The target is a GP-PDE domain-containing protein from the Terrabacteria group, and the binder is a 63-residue minibinder.

Target: MPLISDNWMLHFRWMGDGPMPDDERMKLRGIVERAHRQGQRVRFWATPDAPGRARDAVWTEVLRAGVDYINTDDLGGLRQFLLQHDPAPSAPHR

Starting binder, the first working design: QSIRKLEEGFYFVTLNGKDLLVRLYDDGSPEYNVIIAFADEKDKPTDEEFDEIKRIVKEFVAQ

A model of the two together, with the target as the first chain:
């Protein structure tokens, strides 16, 4: 079961400021979809991890894209975020 | 190993000395219905541990 563990900044310029550009969102969801078709699991690192809107925005997008792991120094903050925001993963259909 | 339900769909799992927050989705697909969060790289589960955590959580919720 290979893992995709990749540096966020190699793929994306968006760091959680404002809405995620549509082309980057499609790229993110495509990466996850392709990995899952190949039996691989996905984790990104070098994402924003300071409390604030940027971290929350990135968490929302990676969770909706269906990543398998979230690495954060603030598990309590992630738990609170999920209780308040509950973003369900969206598996791309095709 | 241990498992504790925090609220619906959220579980705290300790496995092989690793402390993990697990979110379980009811999305109809068994392969991708678990997300695992961890703080330190040393706590990152192996692929085998990921599968074990899925079994632990699914058995726990089936009771």
């Amino acid at each position: 079961m290979p893992l995709i563990s990749d540096n966020w900044m190699l793929h994306f310029r968006w760091m959680g400021d404002g809405p995620m550009p549509d082309d980057e969102r499609m790229k993110l969801r495509g990466i996850v979809e392709r990995a899952h078709r190949q039996g691989q699991r996905v984790r990104f690192w070098a994402t924003p991890d300071a409390p604030g809107r940027a971290r929350d925005a990135v968490w929302t997008e990676v969770l909706r894209a269906g990543v398998d792991y979230i690495n954060t120094d603030d598990l309590g903050g992630l738990r609170q975020f999920l209780l308040q925001h509950d973003p369900a993963p969206s598996a791309p259909h095709r | 190993q241990s498992i504790r339900k925090l609220e619906e769909g959220f579980y705290f799992v300790t496995l092989n000395g690793k402390d993990l927050l697990v979110r379980l989705y009811d999305d109809g697909s068994p392969e991708y219905n678990v997300i695992i969060a961890f703080a330190d790289e040393k706590d990152k589960p192996t692929d085998e541990e990921f599968d074990e955590i899925k079994r632990i959580v699914k058995e726990f919720v089936a009771q």

Both the structures and every effect on binding described here come out of a structure prediction model; none of it was measured at the bench.

Problem: How is binding affected by E41D and P45R, both in the binder's loop between strand 4 and helix 1?

Solution: It isn't, really: predicted binding stays about the same, and the working design is kept. Glu41 forms a salt bridge with the target's Arg43, while Asp41 only meets that residue through a backbone hydrogen bond. Pro45 lies against the target's Tyr69; Arg45 makes just slight contact with Leu3. The whole pose shifts, and the binder's Tyr25 picks up a hydrogen bond to Asp86 as its Asp47 loses a salt bridge with Arg41. Such gains may offset the losses.

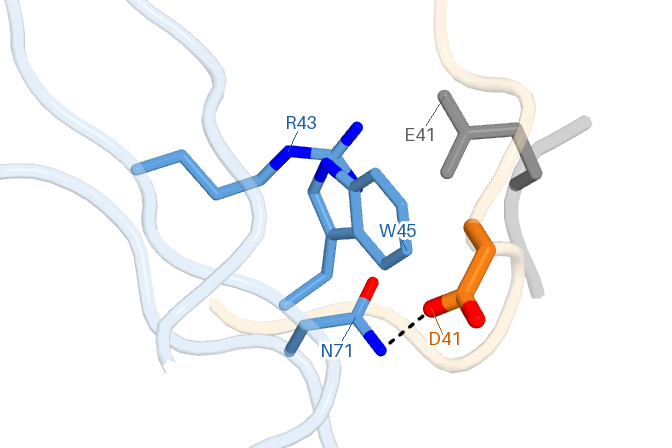
E41D, with the old side chain in gray, the new one in orange and the target's Arg43, Trp45 and Asn71 in blue. Here and below, any dashes link polar atoms that lie close in one sampled model; a bond that most other predictions lack is treated as absent in the text.

Problem: If I introduce A37E, in strand 4, and D40S, in the loop just after it, does binding go down?

Solution: Yes, the model predicts a large drop, so the working design stands. Ala37 sits against the target's Ile70, whereas Asp40 has no steady contact to lose. The double mutant gets no reliable placement, so its new contacts can't be read. A plausible reason is that Glu37 would put a bulky charge against a greasy isoleucine, though the pair was only tested together.

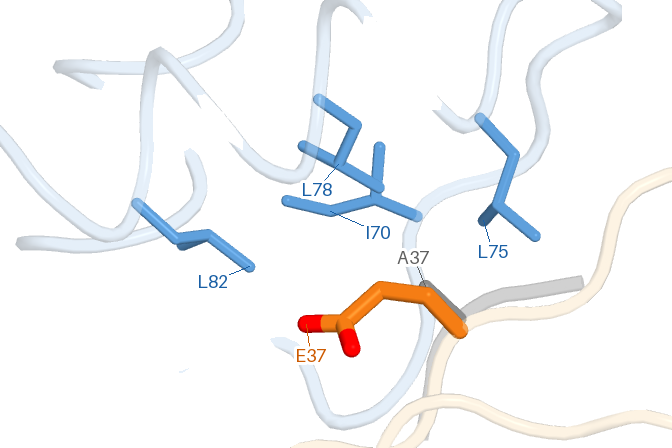
A37E, drawn with the target's Ile70, Leu75, Leu78 and Leu82.

Problem: Could you say whether, after A39S and E41D, both in the loop following strand 4, the binder attaches to the target better than before?

Solution: No, about as before by the model's estimate, and the working design doesn't change. Residue 39 holds the target's Asn71 through its own backbone, and Ser39 does the same. Asp41 keeps the salt bridge that Glu41 makes with Arg43. The likely reason for the tie is that both mutations preserve the chemistry already there: a small residue stays small, and an acid stays an acid.

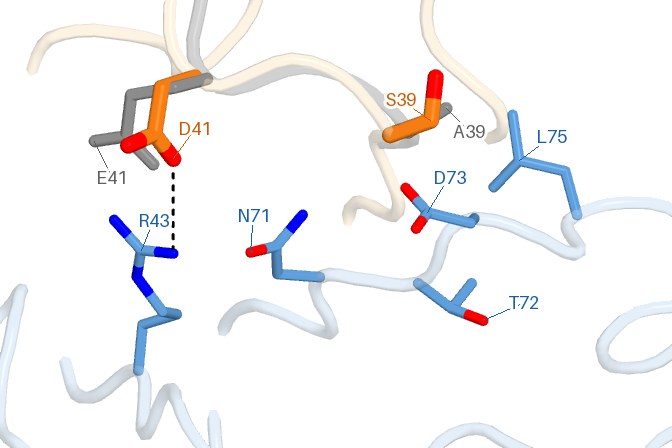
A39S and E41D, drawn with the target's Arg43, Asn71, Thr72, Asp73 and Leu75.

Problem: How is binding affected by E7V, in strand 1, together with R23K, in strand 3?

Solution: Negatively: predicted binding is worse, and the working design stays. Glu7 forms a salt bridge with the target's Arg79 and touches Leu83; Arg23 pairs with Asp86 and lies along Leu82. The variant's pose is too uncertain to show what replaces them. Valine can't pair with Arg79, while lysine keeps the positive charge at 23, so losing the acid may be the costlier change, but this round can't separate the two.

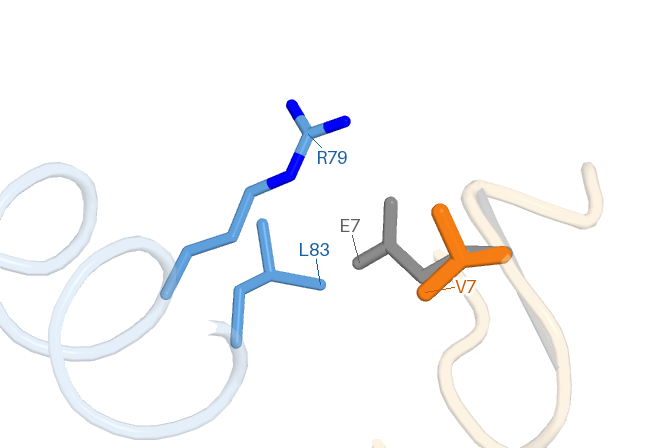
E7V laid onto the earlier design's pose, with the target's Arg79 and Leu83.

Problem: If R23F is introduced on its own, in strand 3, does binding go down?

Solution: No, it is predicted to hold steady, and the working design remains as it was. Arg23 combines a salt bridge to the target's Asp86 with contact along Leu82. Phe23 gives up the charge pair, keeps Leu82 and adds Pro87, though elsewhere the binder's Ala37 loses its touch on Ile70. Nonpolar contact probably makes up for the lost charge here.

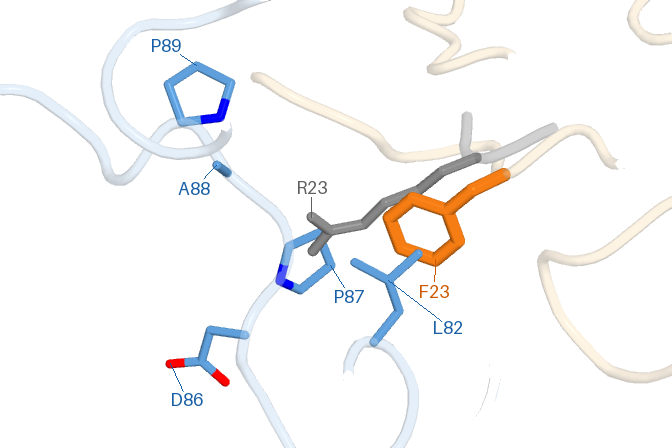
R23F, drawn with the target's Leu82, Asp86, Pro87, Ala88 and Pro89.

Problem: Does the binder attach to the target better than before after F38Q, in strand 4?

Solution: No, far less well according to the prediction, and the working design is kept. Phe38 covers the target's Tyr69 and Asn71 with its ring, while its backbone pairs with Ile70 and Thr72. With Gln38 the model no longer settles on a dependable pose. This is a single mutation, so the loss belongs to it; presumably a polar side chain can't replace the aromatic ring's contact with Tyr69.

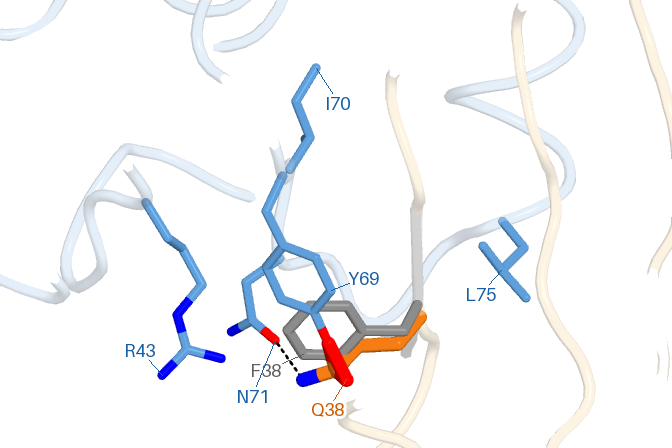
F38Q, drawn with the target's Arg43, Tyr69, Ile70, Asn71 and Leu75.

Problem: How is binding affected by R23P, in strand 3, combined with F50Y, in helix 1?

Solution: Very negatively, as modelled, and the working design stays in place. Arg23 bridges to the target's Asp86 and touches Leu82; Phe50 rests on Arg41, Asp68 and Tyr69. No trustworthy pose comes back for the variant. Proline is a poor fit within a strand, and R23F was tolerated at the same position, so the proline may be to blame, but F50Y hasn't been tested alone.

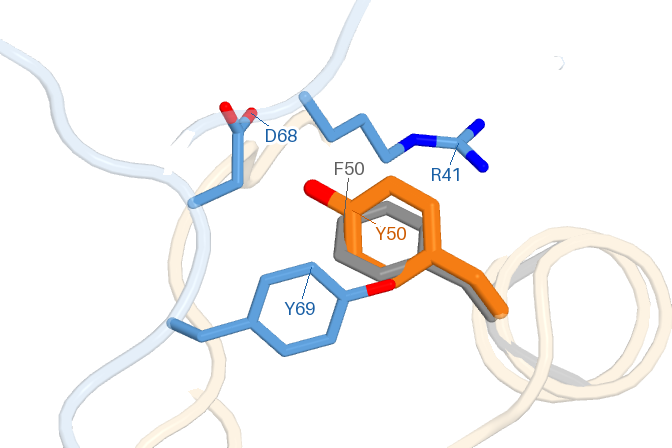
F50Y laid onto the earlier design's pose, with the target's Arg41, Asp68 and Tyr69.

Problem: Suppose Y25M, in strand 3, and I35S, in strand 4, go in together. Does binding drop?

Solution: Yes, by a wide margin in the prediction, so the working design is unchanged. Tyr25 has only a glancing contact with the target's Leu63, while Ile35 fits against both Leu63 and Ile70. The mutant's placement is unreliable. Swapping a greasy side chain for a small polar one beside two greasy residues is the likelier cause, though the pairing leaves that unproven.

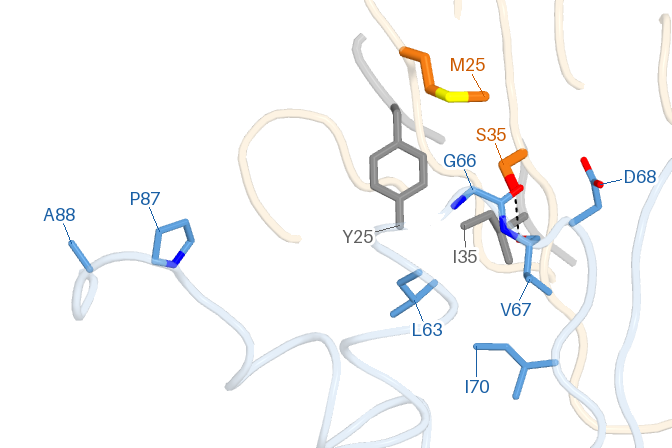
I35S and Y25M, drawn with the target's Leu63, Gly66, Val67, Asp68, Ile70, Pro87 and Ala88.

Problem: Could you say whether F10M, in strand 2, with D47A, at helix 1, makes the binder attach better?

Solution: Yes, it is predicted to attach better, and this double mutant becomes the working design. Phe10 touches only the target's Leu82, while Met10 reaches Arg79, Leu82 and Leu83. Asp47 gives up a salt bridge and a backbone hydrogen bond to Arg41, and Ala47 rests on Pro2 instead. Pro45 also gains a backbone hydrogen bond to Tyr69. The broader nonpolar contact at 10 may outweigh the lost charge pair, but the two mutations arrive together.

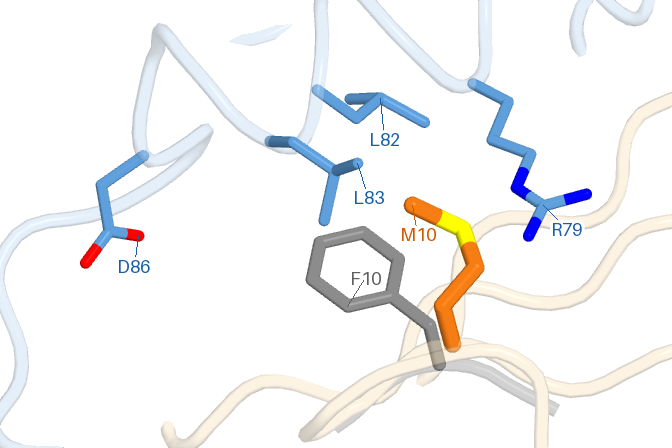
F10M, drawn with the target's Arg79, Leu82, Leu83 and Asp86.

Problem: How is binding affected by D26Y, in the loop after strand 3, and I35L, in strand 4?

Solution: Positively, by the model's reckoning, and the pair is carried into the working design. Asp26 leans on the target's His93, and Tyr26 only grazes Ser90. At 35, isoleucine meets Leu63 and Ile70; leucine keeps both and adds Val67, Asp68 and Tyr69. The gain seems more likely to come from leucine's wider contact, although no round isolates it.

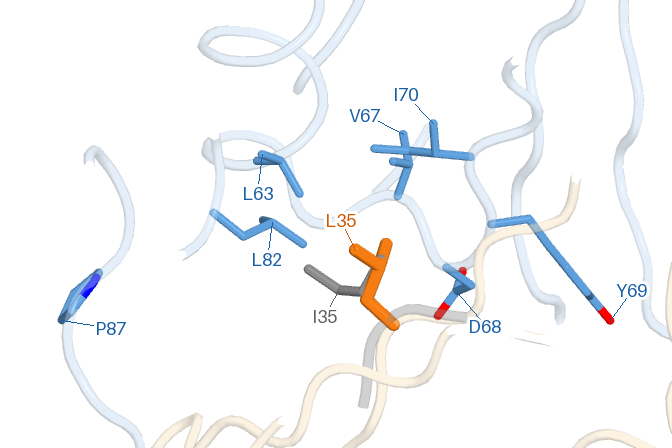
I35L, drawn with the target's Leu63, Val67, Asp68, Tyr69, Ile70, Leu82 and Pro87.

Problem: If M10F puts phenylalanine back at position 10, in strand 2, does binding go down?

Solution: Yes, a drop is predicted, and the working design keeps Met10. The contacts at this position don't explain it: Met10 now touches the target's Arg79 and Leu83, and Phe10 touches both plus Leu82. The one listed loss is elsewhere, where the binder's Ala37 leaves Ile70. Still, as a single mutation it shows that the model prefers methionine here.

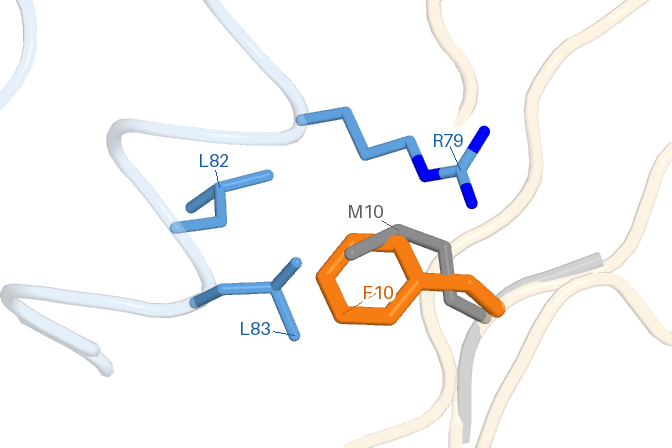
M10F, drawn with the target's Arg79, Leu82 and Leu83.

Problem: Does the binder attach better than before with F38V, in strand 4, and A39R, in the loop beside it?

Solution: No, far less well in the prediction, and the working design holds. Val38 keeps the backbone pairing with the target's Ile70 and Thr72 and still touches Asn71, but it loses Phe38's contact with Arg43 and Tyr69. Arg39 rests on Leu75, as Ala39 does. Elsewhere, Glu7's salt bridge with Arg79 disappears. Valine is probably too small to replace the ring, but A39R may share the blame.

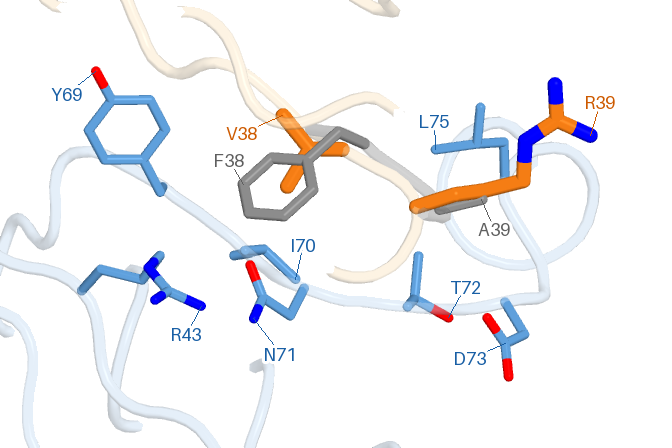
F38V and A39R, drawn with the target's Arg43, Tyr69, Ile70, Asn71, Thr72, Asp73 and Leu75.

Problem: How is binding affected by Y26R, in the loop after strand 3, and L35Y, in strand 4?

Solution: Strongly for the worse, as computed, so the working design is retained. Arg26 brushes the target's Ser90 just as Tyr26 does. Tyr35 keeps Leu63, Asp68 and Ile70 and gains Leu82, but loses Val67 and Tyr69, and the binder's Arg23 loses Leu82. Tyrosine's bulk and its polar hydroxyl may suit this greasy site less well than leucine; the pairing keeps that tentative.

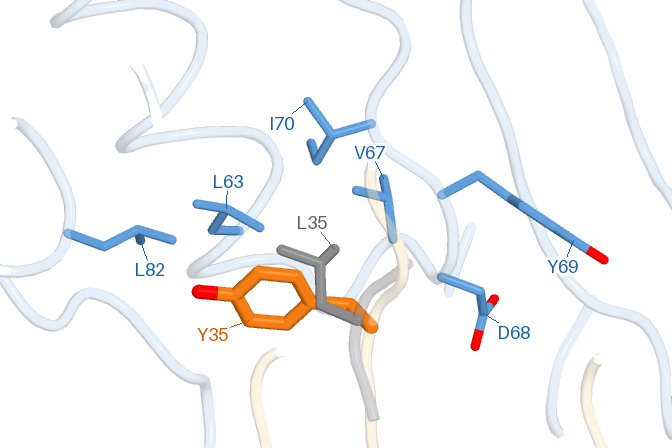
L35Y, drawn with the target's Leu63, Val67, Asp68, Tyr69, Ile70 and Leu82.

Problem: If I introduce M10D, in strand 2, and E41W, in the loop after strand 4, does binding go down?

Solution: Yes, far down in the model's estimate, and the working design is untouched. Met10 lies against the target's Arg79 and Leu83, and Glu41 pairs with Arg43. The variant has no pose worth reading. Tryptophan carries no charge to pair with Arg43, and aspartate lacks methionine's nonpolar surface, so either change could plausibly hurt; the round doesn't say which does.

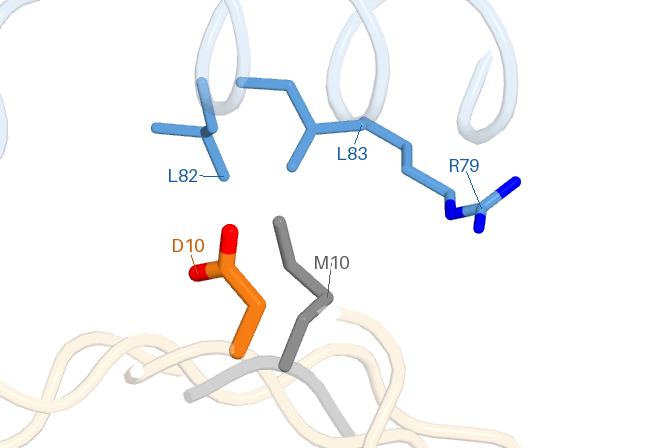
M10D, drawn with the target's Arg79, Leu82 and Leu83.

Problem: Could you say whether L35S, in strand 4, and F50Y, in helix 1, improve the binder's hold on the target?

Solution: No, the hold is predicted to be far weaker, and the working design stays. Tyr50 keeps Phe50's contacts with Arg41, Asp68 and Tyr69 and adds a hydrogen bond to Asp68. Ser35 loses Leu35's whole greasy contact, keeping one hydrogen bond to the backbone of Val67. The visible damage is at 35, probably because serine is small and polar, though F50Y can't be cleared.

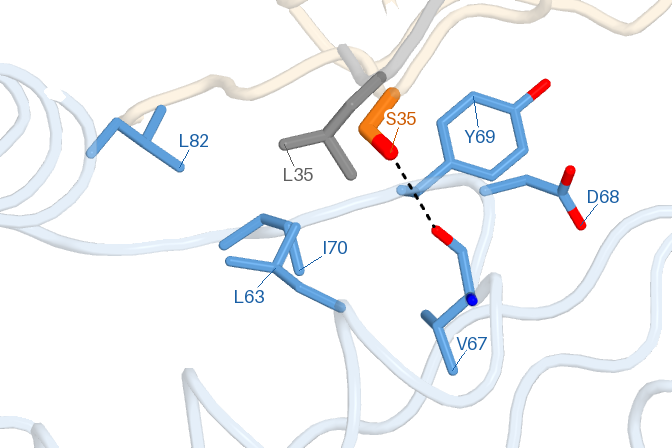
L35S, drawn with the target's Leu63, Val67, Asp68, Tyr69, Ile70 and Leu82.

Problem: How is binding affected by L21D, in strand 3, along with L35V, in strand 4?

Solution: Very badly, the model predicts, and the working design carries on. Leu21 rests on the target's Leu78 and Arg79; Asp21 forms a salt bridge with Arg79, but Glu7 loses its own to the same residue. Val35 keeps Leu63, Tyr69 and Ile70 and loses Val67 and Asp68. The new charge pair seems merely to replace an old one while nonpolar contact shrinks at both sites.

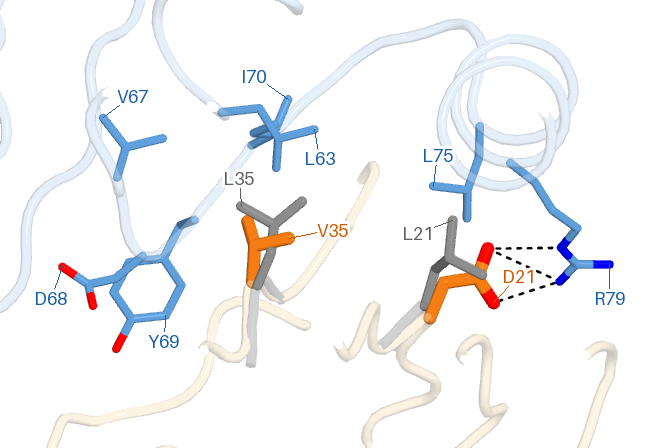
L35V and L21D, drawn with the target's Leu63, Val67, Asp68, Tyr69, Ile70, Leu75 and Arg79.

Problem: With E7I, in strand 1, and F50S, in helix 1, does binding go down?

Solution: Yes, it is predicted to drop, and the working design is kept. Ile7 still touches the target's Leu83 but can't form Glu7's salt bridge with Arg79. Ser50 keeps Arg41 and gains a hydrogen bond to Tyr69, yet no longer rests on Asp68 or Tyr69. Losing a charge pair and an aromatic ring together would reasonably weaken the interface; their separate shares are unknown.

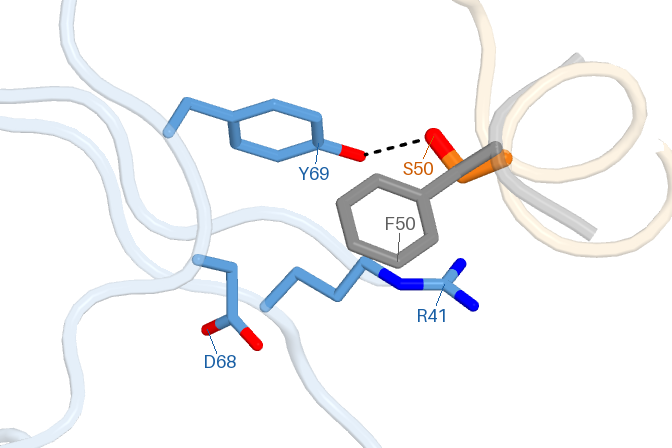
F50S, drawn with the target's Arg41, Asp68 and Tyr69.

Problem: Does the binder attach to the target better after I36H, in strand 4?

Solution: No, far less well, on the model's evidence, and the working design remains. Ile36 pairs with the target's Asp68 and Ile70 through its backbone, and the variant's pose is too unsure to compare. Since the listed contacts don't involve the side chain, they don't explain why histidine costs so much.

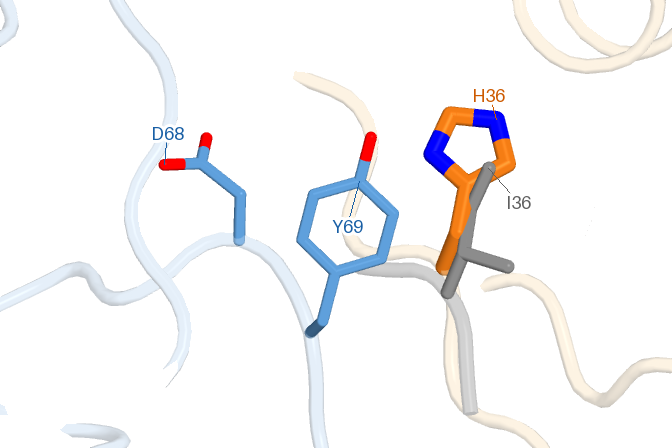
I36H, drawn with the target's Asp68 and Tyr69.

Problem: How is binding affected by K44M, in the loop between strand 4 and helix 1?

Solution: Positively: binding is predicted to improve, and Met44 enters the working design. Lys44 only skims the target's Leu3 and Arg43, whereas Met44 lies firmly against both and also reaches Tyr69. The likely reason is that methionine removes a positive charge next to Arg43 and offers nonpolar surface instead.

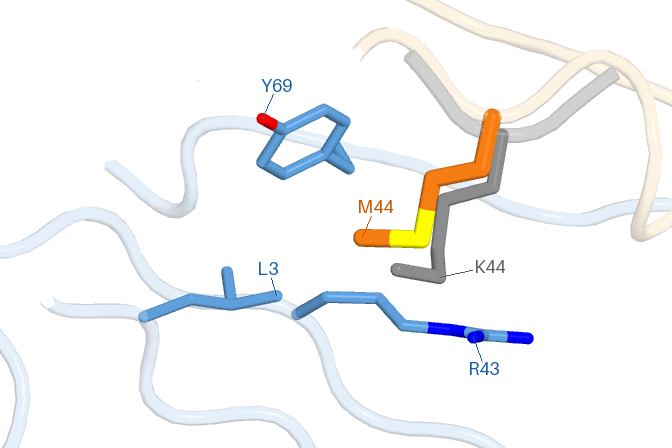
K44M, drawn with the target's Leu3, Arg43 and Tyr69.

This last working design is the best of all, predicted to bind far better than the start. It carries F10M, D26Y, I35L, K44M and D47A.

Final binder: QSIRKLEEGMYFVTLNGKDLLVRLYYDGSPEYNVLIAFADEKDMPTAEEFDEIKRIVKEFVAQ

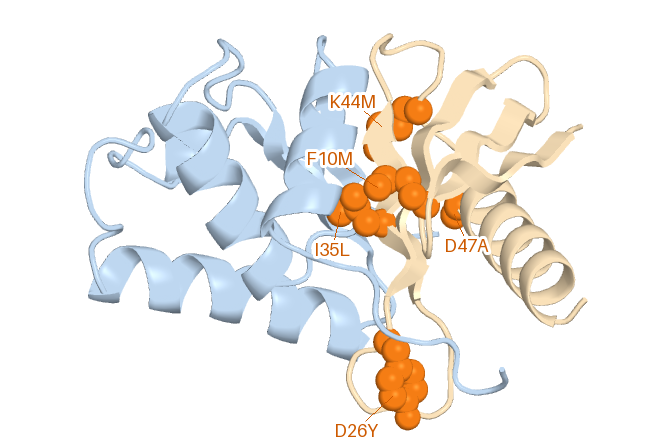
The whole final complex, with the target in pale blue, the binder in pale orange and the side chains that differ from the start as orange spheres.

What does this target want from a binder? The predictions favor a strand, binder residues 35 to 38, paired with the target's Asp68 to Thr72. Position 35 favors a greasy side chain, with leucine in the best design; serine, tyrosine and valine appear only in losing pairs. Position 36 should stay isoleucine, for reasons the contacts leave open. Position 37 looks best small and uncharged, though glutamate was tried only alongside D40S. Position 38 needs its phenylalanine: glutamine alone is very costly.

Around that strand, methionine is favored at 10 over phenylalanine, and at 44 over lysine. Phenylalanine at 50 covers Arg41, Asp68 and Tyr69, and its replacements lost only in company. Acids suit the target's arginines: Glu7 with Arg79, Asp51 with Arg41, and Glu41 with Arg43, where aspartate also serves. Not every charge pair is essential, since D47A came in with a gain and R23F cost nothing clear. The things to avoid are polar or charged side chains against the greasy patch around Leu63 and Ile70, and positive charge beside Arg43.